Nanobody substitutions at the surface of a Pseudonocardiaceae tautomerase family protein

The target was a tautomerase family protein from Pseudonocardiaceae, possibly one domain of it. Its site combined helical surfaces, a short stretch of strand and several loops, including both ends of the chain. The binder was a 116-residue nanobody (VHH), numbered sequentially and not by an antibody scheme. All structures and binding effects here were computed, and none is an experimental finding.

Target sequence: MPFVRITLSTDRPEPMRAAVAEGVRSALVSALGVPPDDRFQIVDAQPASAFHVDRHFLDGDRRDPVVVEITLTRGRTREMKLALYQAVVANLSEAGVRPDDVLILLRETEREDWSLGGGKMQLLDEDLIRKYGWSPAQD

Starting nanobody sequence: QVQLVESGGGLVQPRGSLRLSCAASGFQGPFGLWSWYRQAPGKEREMVSTIGRGESSTNYSDSVKGRFTISRDNAKNTVYLHMNSLKPEDTAVYYCNATNHFFPPWGQGTQVTVSS

The predicted pose of the binder on its target:
């Protein structure tokens, strides 16, 4: 149920943009154990002129950035987060994205910060927690 | 309510072996990722091993590679850590974790003590 926004340039062909989205989904599965069918992604293709990125920050070379924003609930370890970043970069490299072009932002949230339809807080619903085997909410 | 209960720890001599188990209750269906972590006194909790949905999806920290083996039994909703060639450096409280969509609260852990 992590929510993903992928922003990349329209200079990248549509099949490559689709492969990028699939690469992120697969990374969430392998690094975090997210169910394979649990996919919430928006691919936001923008003109290259819309990207204002410091090309050489930290001695890198960002030629055509791909920005991956991942929102999820709190609690993952630093090791899980690193594994996720590495899996995303590896999968996107297979899709033809240079590692230096991959920017990842992870946003940790509480369960109460999610409304997944009907204006409800489904992640705090005890019946849904039991039905889907989610970890219990904290007191 | 999902609960994770670790067991199988104890006092063991160097080069000895232990088998840790962690069972989940209150959950239907298999977890996507099982993990073992450990925390020695005065140290941060560190990753030991993970296992994904496929048996070939295992990972180990460098400090335990070749000595520890992680396995899972989906029918029992259980993960195992087979620890061989134990060293005093392996002394810690061992914690399991199991995730799909969320990272559950840590359990109490199981103490492993390797005498010097």
């Amino acid at each position: 149920m992590p929510f993903v926004r992928i922003t990349l340039s329209t200079d990248r062909p549509e099949p490559m943009r689709a492969a990028v989205a699939e690469g992120v989904r697969s990374a969430l599965v392998s690094a975090l154990g997210v169910p394979p069918d649990d996919r919430f992604q928006i691919v936001d293709a923008q003109p290259a002129s819309a990207f204002h990125v410091d090309r050489h920050f930290l001695d890198g070379d960002r030629r055509d950035p791909v920005v991956v924003e991942i929102t999820l609930t709190r609690g993952r370890t630093r090791e899980m987060k690193l594994a996720l970043y590495q899996a995303v970069v590896a999968n996107l490299s297979e899709a033809g994205v240079r590692p230096d072009d991959v920017l990842i932002l992870l946003r940790e949230t509480e369960r109460e910060d999610w409304s997944l339809g009907g204006g409800k807080m489904q992640l705090l619903d005890e019946d849904l927690i039991r039905k889907y085997g989610w970890s219990p909410a904290q007191d | 309510q999902v609960q994770l209960v670790e067991s199988g720890g104890g006092l063991v001599q160097p080069r000895g072996s232990l088998r840790l188990s962690c069972a989940a209750s209150g959950f239907q269906g298999p977890f996507g990722l099982w993990s073992w972590y450990r925390q020695a006194p005065g140290k941060e909790r560190e990753m030991v091993s993970t296992i994904g949905r496929g048996e070939s999806s295992t990972n180990y920290s460098d400090s335990v590679k070749g000595r520890f083996t992680i396995s899972r039994d989906n029918a029992k909703n259980t993960v195992y850590l087979h620890m061989n060639s134990l060293k005093p450096e392996d002394t810690a409280v061992y914690y399991c974790n199991a995730t799909n969509h969320f990272f559950p609260p840590w359990g109490q852990g199981t103490q492993v003590t390797v005498s010097s």

At the start, the binder's CDR3 lay against target Met1, Leu32, Pro35, Thr73, Arg76, Leu123 and Trp134. Binder Phe27 in CDR1 rested on target Tyr132 and Gly133, Arg53 in CDR2 hydrogen-bonded to the target backbone, and framework residues met target Thr77 and Glu79. Each design was made from, and compared with, the best sequence so far, called the parent sequence. Substitutions always refer to the binder.

The thing to know about the first design, Phe27Met with Gly32Arg in CDR1, is that it was predicted to weaken the interaction. Phe27 had covered target Tyr132 and Gly133, while Gly32 had grazed target Gly33. The variant could not be placed reliably, so its contacts were unknown. Losing a flat ring or crowding a glycine position could each have been responsible, and neither substitution was kept.

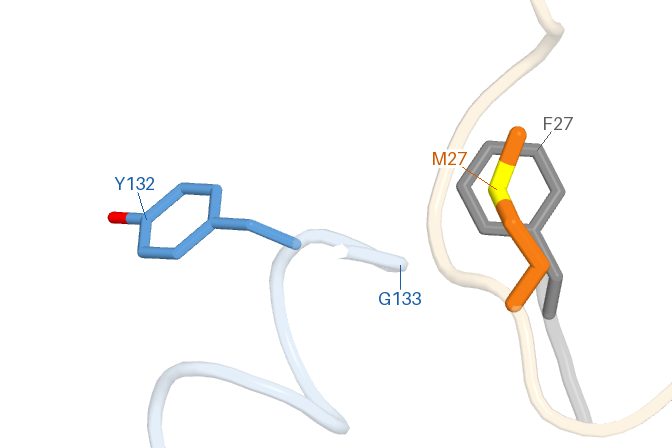
Phe27Met laid onto the parent's pose near target Tyr132 and Gly133, with the old side chain gray, the new one orange and target residues blue. Here and below, any dashes link polar atoms that lie close in one sampled model; only those that persist from model to model count as bonds in the text.

Taken together, Thr99Ala and His101Gly in CDR3 gave a variant expected to bind more tightly than the parent sequence. Thr99 had hydrogen-bonded to the backbone of target Leu32, whereas alanine only brushed Leu32 and Gly33. Gly101 gave up the histidine's packing on target Pro35 and Trp134 but kept the backbone hydrogen bond to Arg76, and binder Pro105 gained contact with target Ser135. Smaller side chains may have let the loop settle better, although the two effects could not be separated. Both were carried forward.

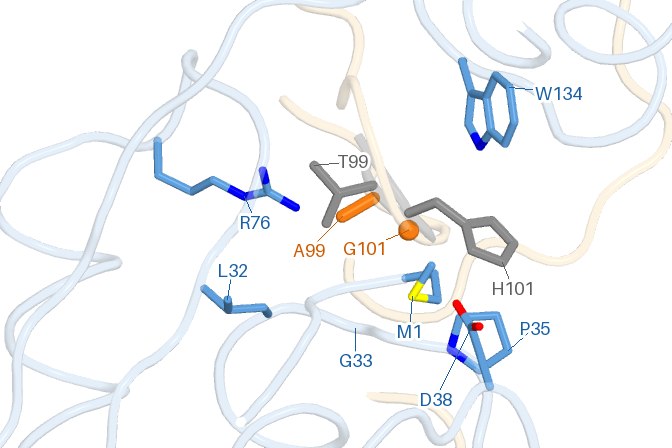
Thr99Ala and His101Gly beside target Leu32, Gly33, Pro35, Arg76 and Trp134.

The modelled interface after Pro104Val, also in CDR3, was less stable. Proline had only skimmed target Arg76 and Ser135, and valine packed against Gly75, Arg76 and Met80. Elsewhere, however, binder Gln1, Phe27 and Asn97 lost their contacts with target Pro136, Lys131 and Met80, respectively. Proline restricts the backbone, and its hold on the loop's shape probably mattered more than the added local packing. The parent sequence stayed.

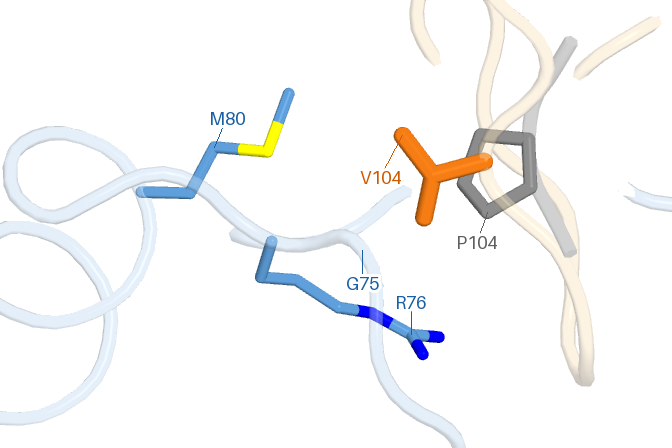
Pro104Val with target Gly75, Arg76 and Met80.

The sequence containing Arg53Ile and Gly54Asp in CDR2 was predicted to bind more loosely. Arg53 had hydrogen-bonded to the backbone of target Gly33 and Val34 and leaned on Pro36. Isoleucine, shorter and unable to donate side-chain hydrogen bonds, made no lasting contact, and neither did glycine or aspartate at position 54. Binder Phe103 gained packing on target Ser135. The lost arginine bonds were a likely cost, though the aspartate may have contributed, and the pair was dropped.

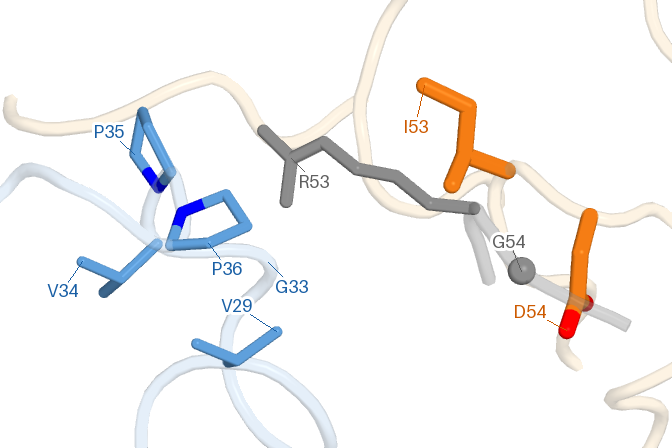
Arg53Ile and Gly54Asp near target Gly33, Val34 and Pro36.

The binder bearing Arg53Ile and Pro104Val was expected to stick less well than the parent sequence. Ile53 again fell out of contact, while Val104 packed on target Arg76 and Met80. Binder Phe27 and Asn97 lost the same contacts as with valine alone, and Phe103 lost a backbone-to-backbone hydrogen bond with target Ser135. Since valine had been unfavorable by itself, this design did not reveal the cost of isoleucine. Neither was retained.

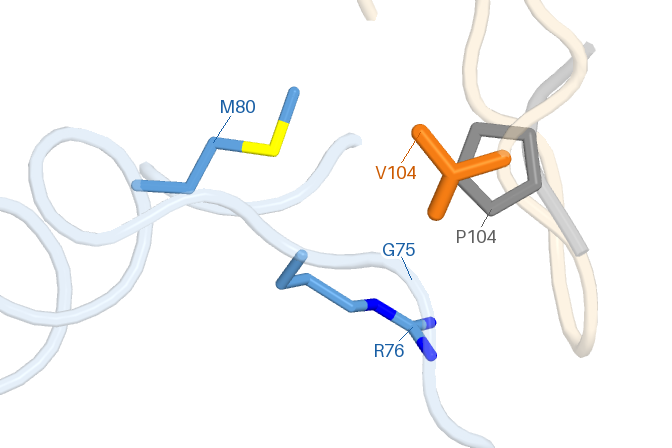
Pro104Val in the double variant, beside target Gly75, Arg76 and Met80.

The main point about Phe103Leu in CDR3 was that it greatly weakened the predicted interaction. The phenylalanine had sat among target Thr73, Arg111, Leu123 and Trp134, with its backbone hydrogen-bonded to Ser135. Leucine packed only on Gly75, and binder Tyr37 lost both its hydrogen bond and its packing with target Thr77. Hydrophobicity alone was apparently insufficient in a pocket whose tryptophan and arginine suit a broad aromatic ring. Phenylalanine stayed.

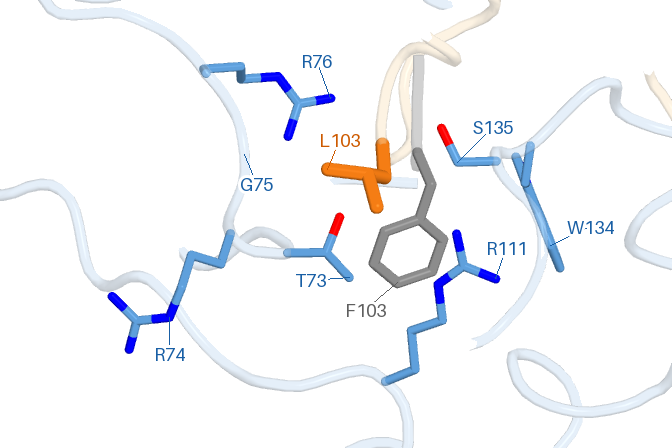
Phe103Leu among target Thr73, Gly75, Arg111, Trp134 and Ser135.

Taken alone, Asn100Gly in CDR3 gave a variant predicted to bind more tightly than the parent sequence. Asparagine had hydrogen-bonded to the backbone of target Tyr132. With glycine the binder shifted, and position 100 formed a backbone-to-backbone hydrogen bond with target Leu32. Binder Leu33 gained a similar bond with target Ala31 and packed on Glu79 and Met80, while binder Val2 and Phe27 lost packing along target Lys131 to Gly133. Removing the side chain seemed to let the binder sit closer against the helices. This became the parent sequence.

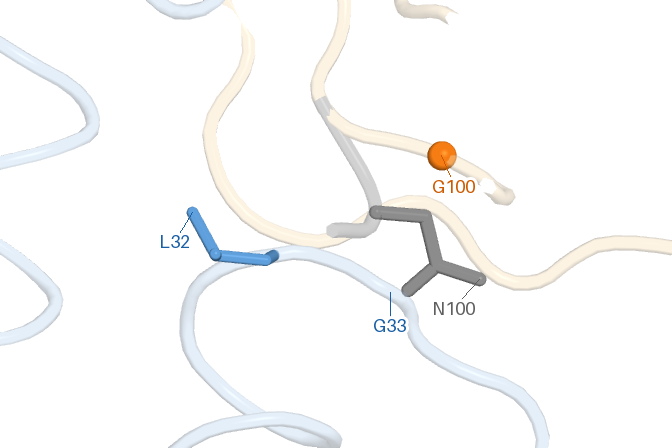
Asn100Gly beside target Leu32 and Gly33, with the old binder laid onto the new pose.

The computed interface after Pro104Val on this new parent was much less stable. Proline now packed on target Gly75, Arg76 and Met80 itself, so valine, touching the same residues, added nothing. The binder shifted, and its Leu33 traded the bond to target Ala31 and packing on Glu79 and Ala83 for contact with Leu32. Binder Arg53 returned to the backbone of target Gly33 and Val34. This partial reversal of the previous move again suggested that proline helped position the loop, and it was kept.

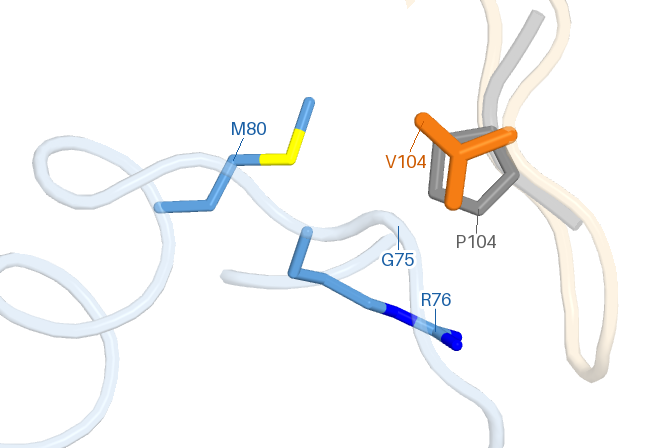
Pro104Val on the Gly100 background, with target Gly75, Arg76 and Met80.

The sequence containing Gly100Ser was predicted to bind about as tightly as its parent. Serine preserved the backbone-to-backbone hydrogen bond with target Leu32. The position therefore seemed to need a small residue, without depending on glycine's unusual flexibility. With no clear gain, the parent sequence kept glycine.

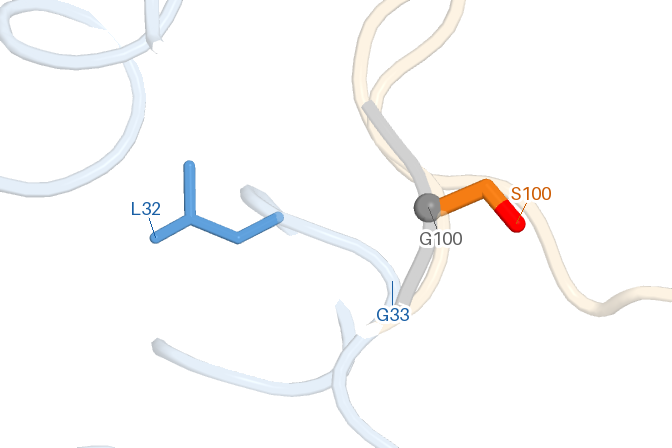
Gly100Ser next to target Leu32 and Gly33.

The binder bearing Pro104Lys was expected to stick far less well than the parent sequence. No dependable pose emerged to show what replaced proline's packing on target Gly75, Arg76 and Met80. Lysine would both loosen the backbone and bring a positive charge near Arg76, either of which could have hurt. It was not carried forward.

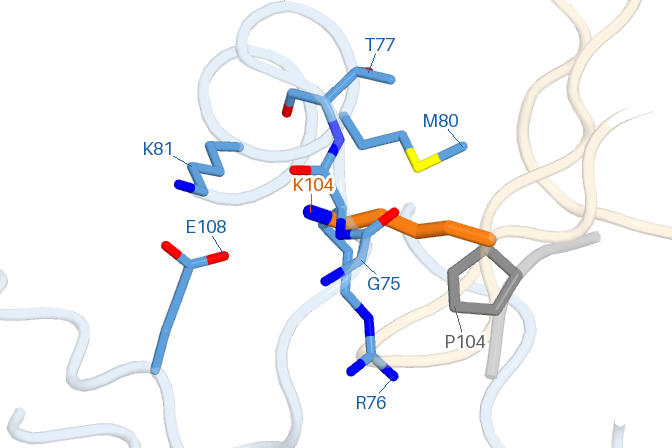
Pro104Lys laid onto the parent's pose near target Gly75, Arg76, Thr77 and Met80.

What mattered about Leu33Phe in CDR1 was that it sharply weakened the predicted interaction. Leucine had fitted against target Glu79, Met80 and Ala83, with its backbone bonded to Ala31. The variant's placement was too uncertain to assign contacts, but a larger, rigid ring plausibly did not fit this helical surface. Leucine remained.

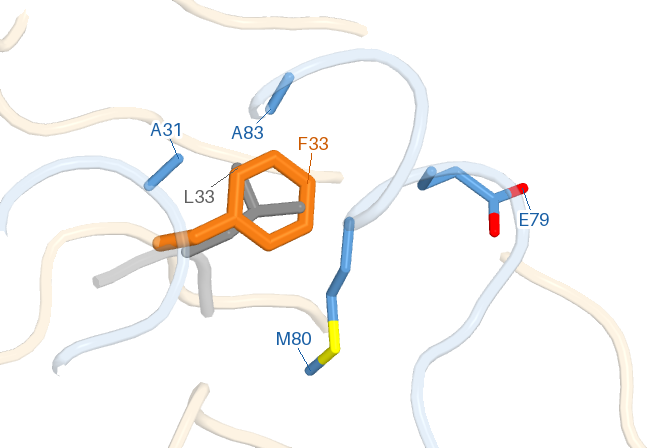
Leu33Phe with target Ala31, Glu79, Met80 and Ala83.

In combination, Arg53Leu and Phe103Val gave a variant predicted to bind far less tightly than the parent sequence. Arg53 had been hydrogen-bonding to the backbone of target Val29 and packing on Ser30, whereas leucine held no stable contact. Val103 left the phenylalanine's pocket for target Gly75 and Arg76. The binder shifted, and its Leu33 lost target Ala31, Glu79 and Met80. New contacts from binder Phe27, Leu33 and Gly100 to target Gly33's neighbor Leu32, to Gly133 and to Arg76 did not compensate. The vacated pocket echoed Phe103Leu, but the blame could not be divided, and both substitutions were dropped.

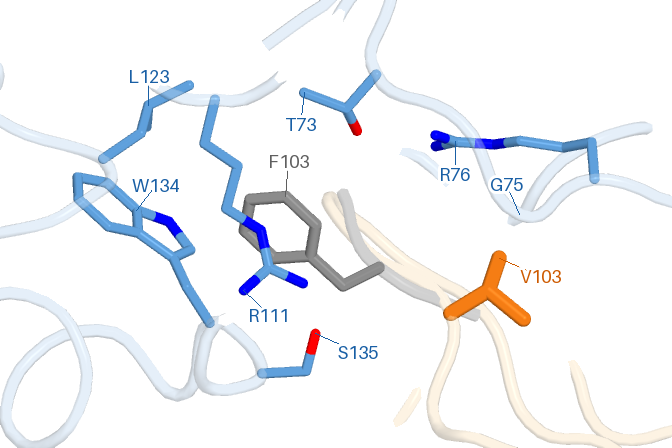
Phe103Val among target Thr73, Gly75, Arg76, Arg111, Leu123 and Trp134.

The modelled interface after Phe102Leu in CDR3 was far less stable. Phe102 had packed on target Met1, Pro2, Asp38 and Trp134, while its backbone hydrogen-bonded to Thr73 and Arg76. The leucine variant had no trustworthy pose. The ring probably filled this recess and steadied those bonds in a way leucine could not, and the parent sequence stood.

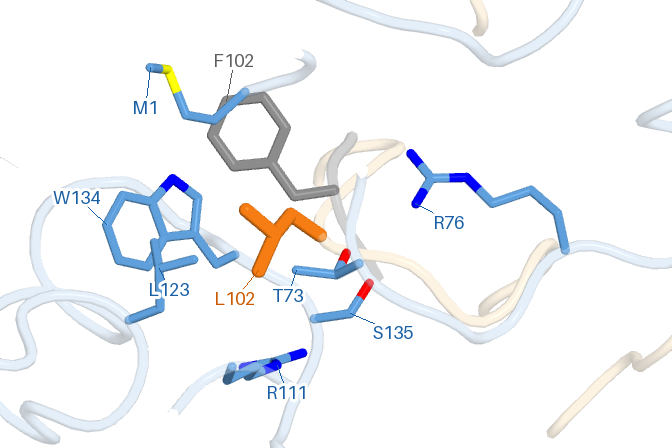
Phe102Leu near target Met1, Thr73, Arg76 and Trp134.

The sequence containing Gly26Thr in CDR1 was predicted to bind much more loosely and was set aside. Gly26 had no lasting contact with the target, and the variant could not be positioned with confidence, so contacts did not explain the result. A branched residue may have disturbed a backbone turn that favored glycine.

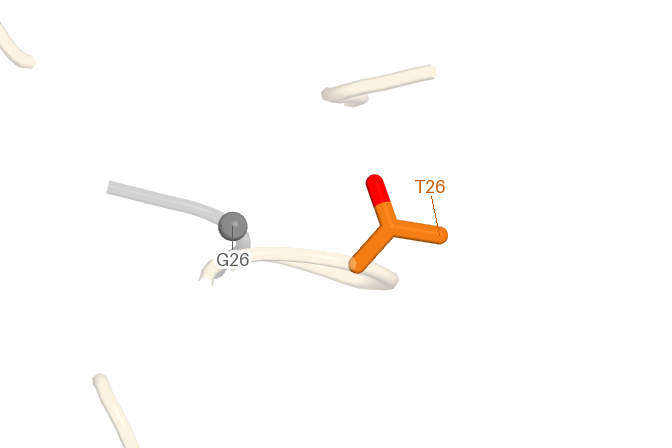
Gly26Thr, with no target residue close enough to be drawn.

The binder bearing Phe103Gln was expected to stick much less well than the parent sequence. The ring's packing on target Thr73, Arg111, Leu123 and Trp134 gave way to an unresolved binding pose. A flexible polar amide was presumably a poor replacement for an aromatic face, and it was not adopted.

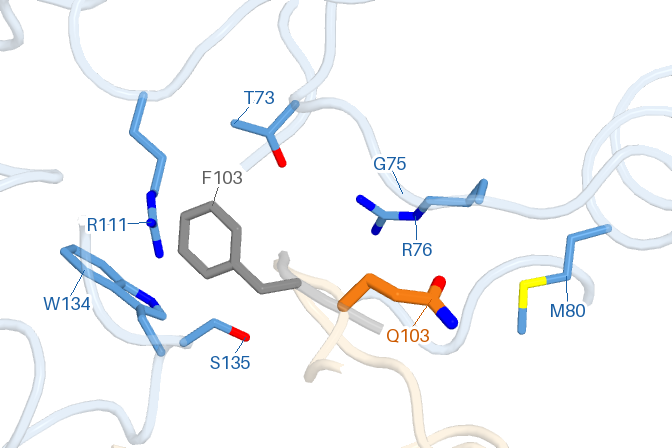
Phe103Gln with target Thr73, Arg111, Trp134 and Ser135.

The thing to note about Gly32Asn in CDR1 is that it strongly weakened the predicted interaction. Binder Gly32 had lightly touched target Ser30, Ala31, Leu32 and Gly33, and the variant found no reliable pose. As may also have happened with arginine here, a side chain could have crowded the end of the target helix or changed the shape of CDR1. Glycine stayed.

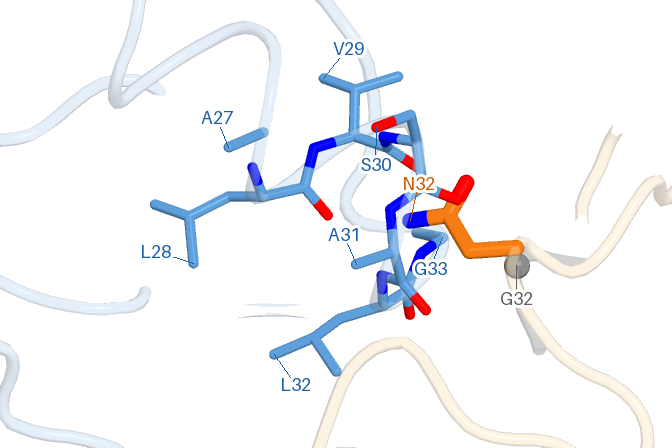
Gly32Asn laid onto the parent's pose beside target Ser30, Ala31, Leu32 and Gly33.

Taken as a pair, Ala98Pro and Phe103Glu in CDR3 gave a variant predicted to bind far less tightly than the parent sequence. Ala98 had just reached target Met80, and Phe103 had filled its pocket, but the new contacts could not be determined. Proline may have distorted the base of the loop, and glutamate would put a charge beside target Leu123 and Trp134, despite the nearby Arg111. Their effects were not separated, and neither was kept.

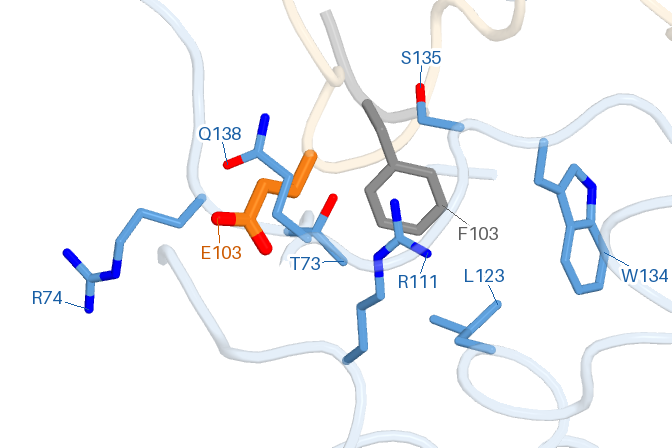
Phe103Glu near target Thr73, Arg111, Leu123 and Trp134.

The best design overall carried Thr99Ala, Asn100Gly and His101Gly. It was predicted to bind far better than the starting nanobody, although its modelled interface was only moderately certain.

Final nanobody sequence: QVQLVESGGGLVQPRGSLRLSCAASGFQGPFGLWSWYRQAPGKEREMVSTIGRGESSTNYSDSVKGRFTISRDNAKNTVYLHMNSLKPEDTAVYYCNAAGGFFPPWGQGTQVTVSS

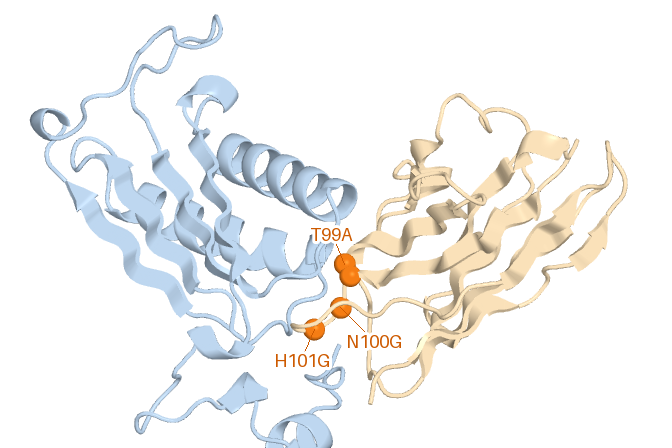
The whole final complex, with the target pale blue, the binder pale orange and side chains that differ from the start as orange spheres.

Against this target, the predictions favored a CDR3 with small residues followed by two aromatic rings and a proline. Binder Ala99, Gly100 and Gly101 brought the loop close to target Leu32, Gly33 and Arg76, largely through backbone hydrogen bonds, and serine was tolerated at position 100. Phe102 occupied the recess at target Met1, Pro2, Asp38 and Trp134, Phe103 the pocket at Thr73, Arg111, Leu123 and Trp134, and Pro104 the surface at Gly75, Arg76 and Met80. Outside CDR3, they favored leucine at binder position 33 against the Glu79 to Ala83 helix, and glycines at 26 and 32. Arginine at 53 also appeared useful for reaching the target backbone, though it was never changed alone. Framework Tyr37, Met47 and Trp106, which met target Thr77 and Glu79, went untested. The predictions argued against non-aromatic residues at 102 or 103, replacing Pro104, added bulk at 26, 32 or 33, and gaining local contacts at the expense of the overall fit.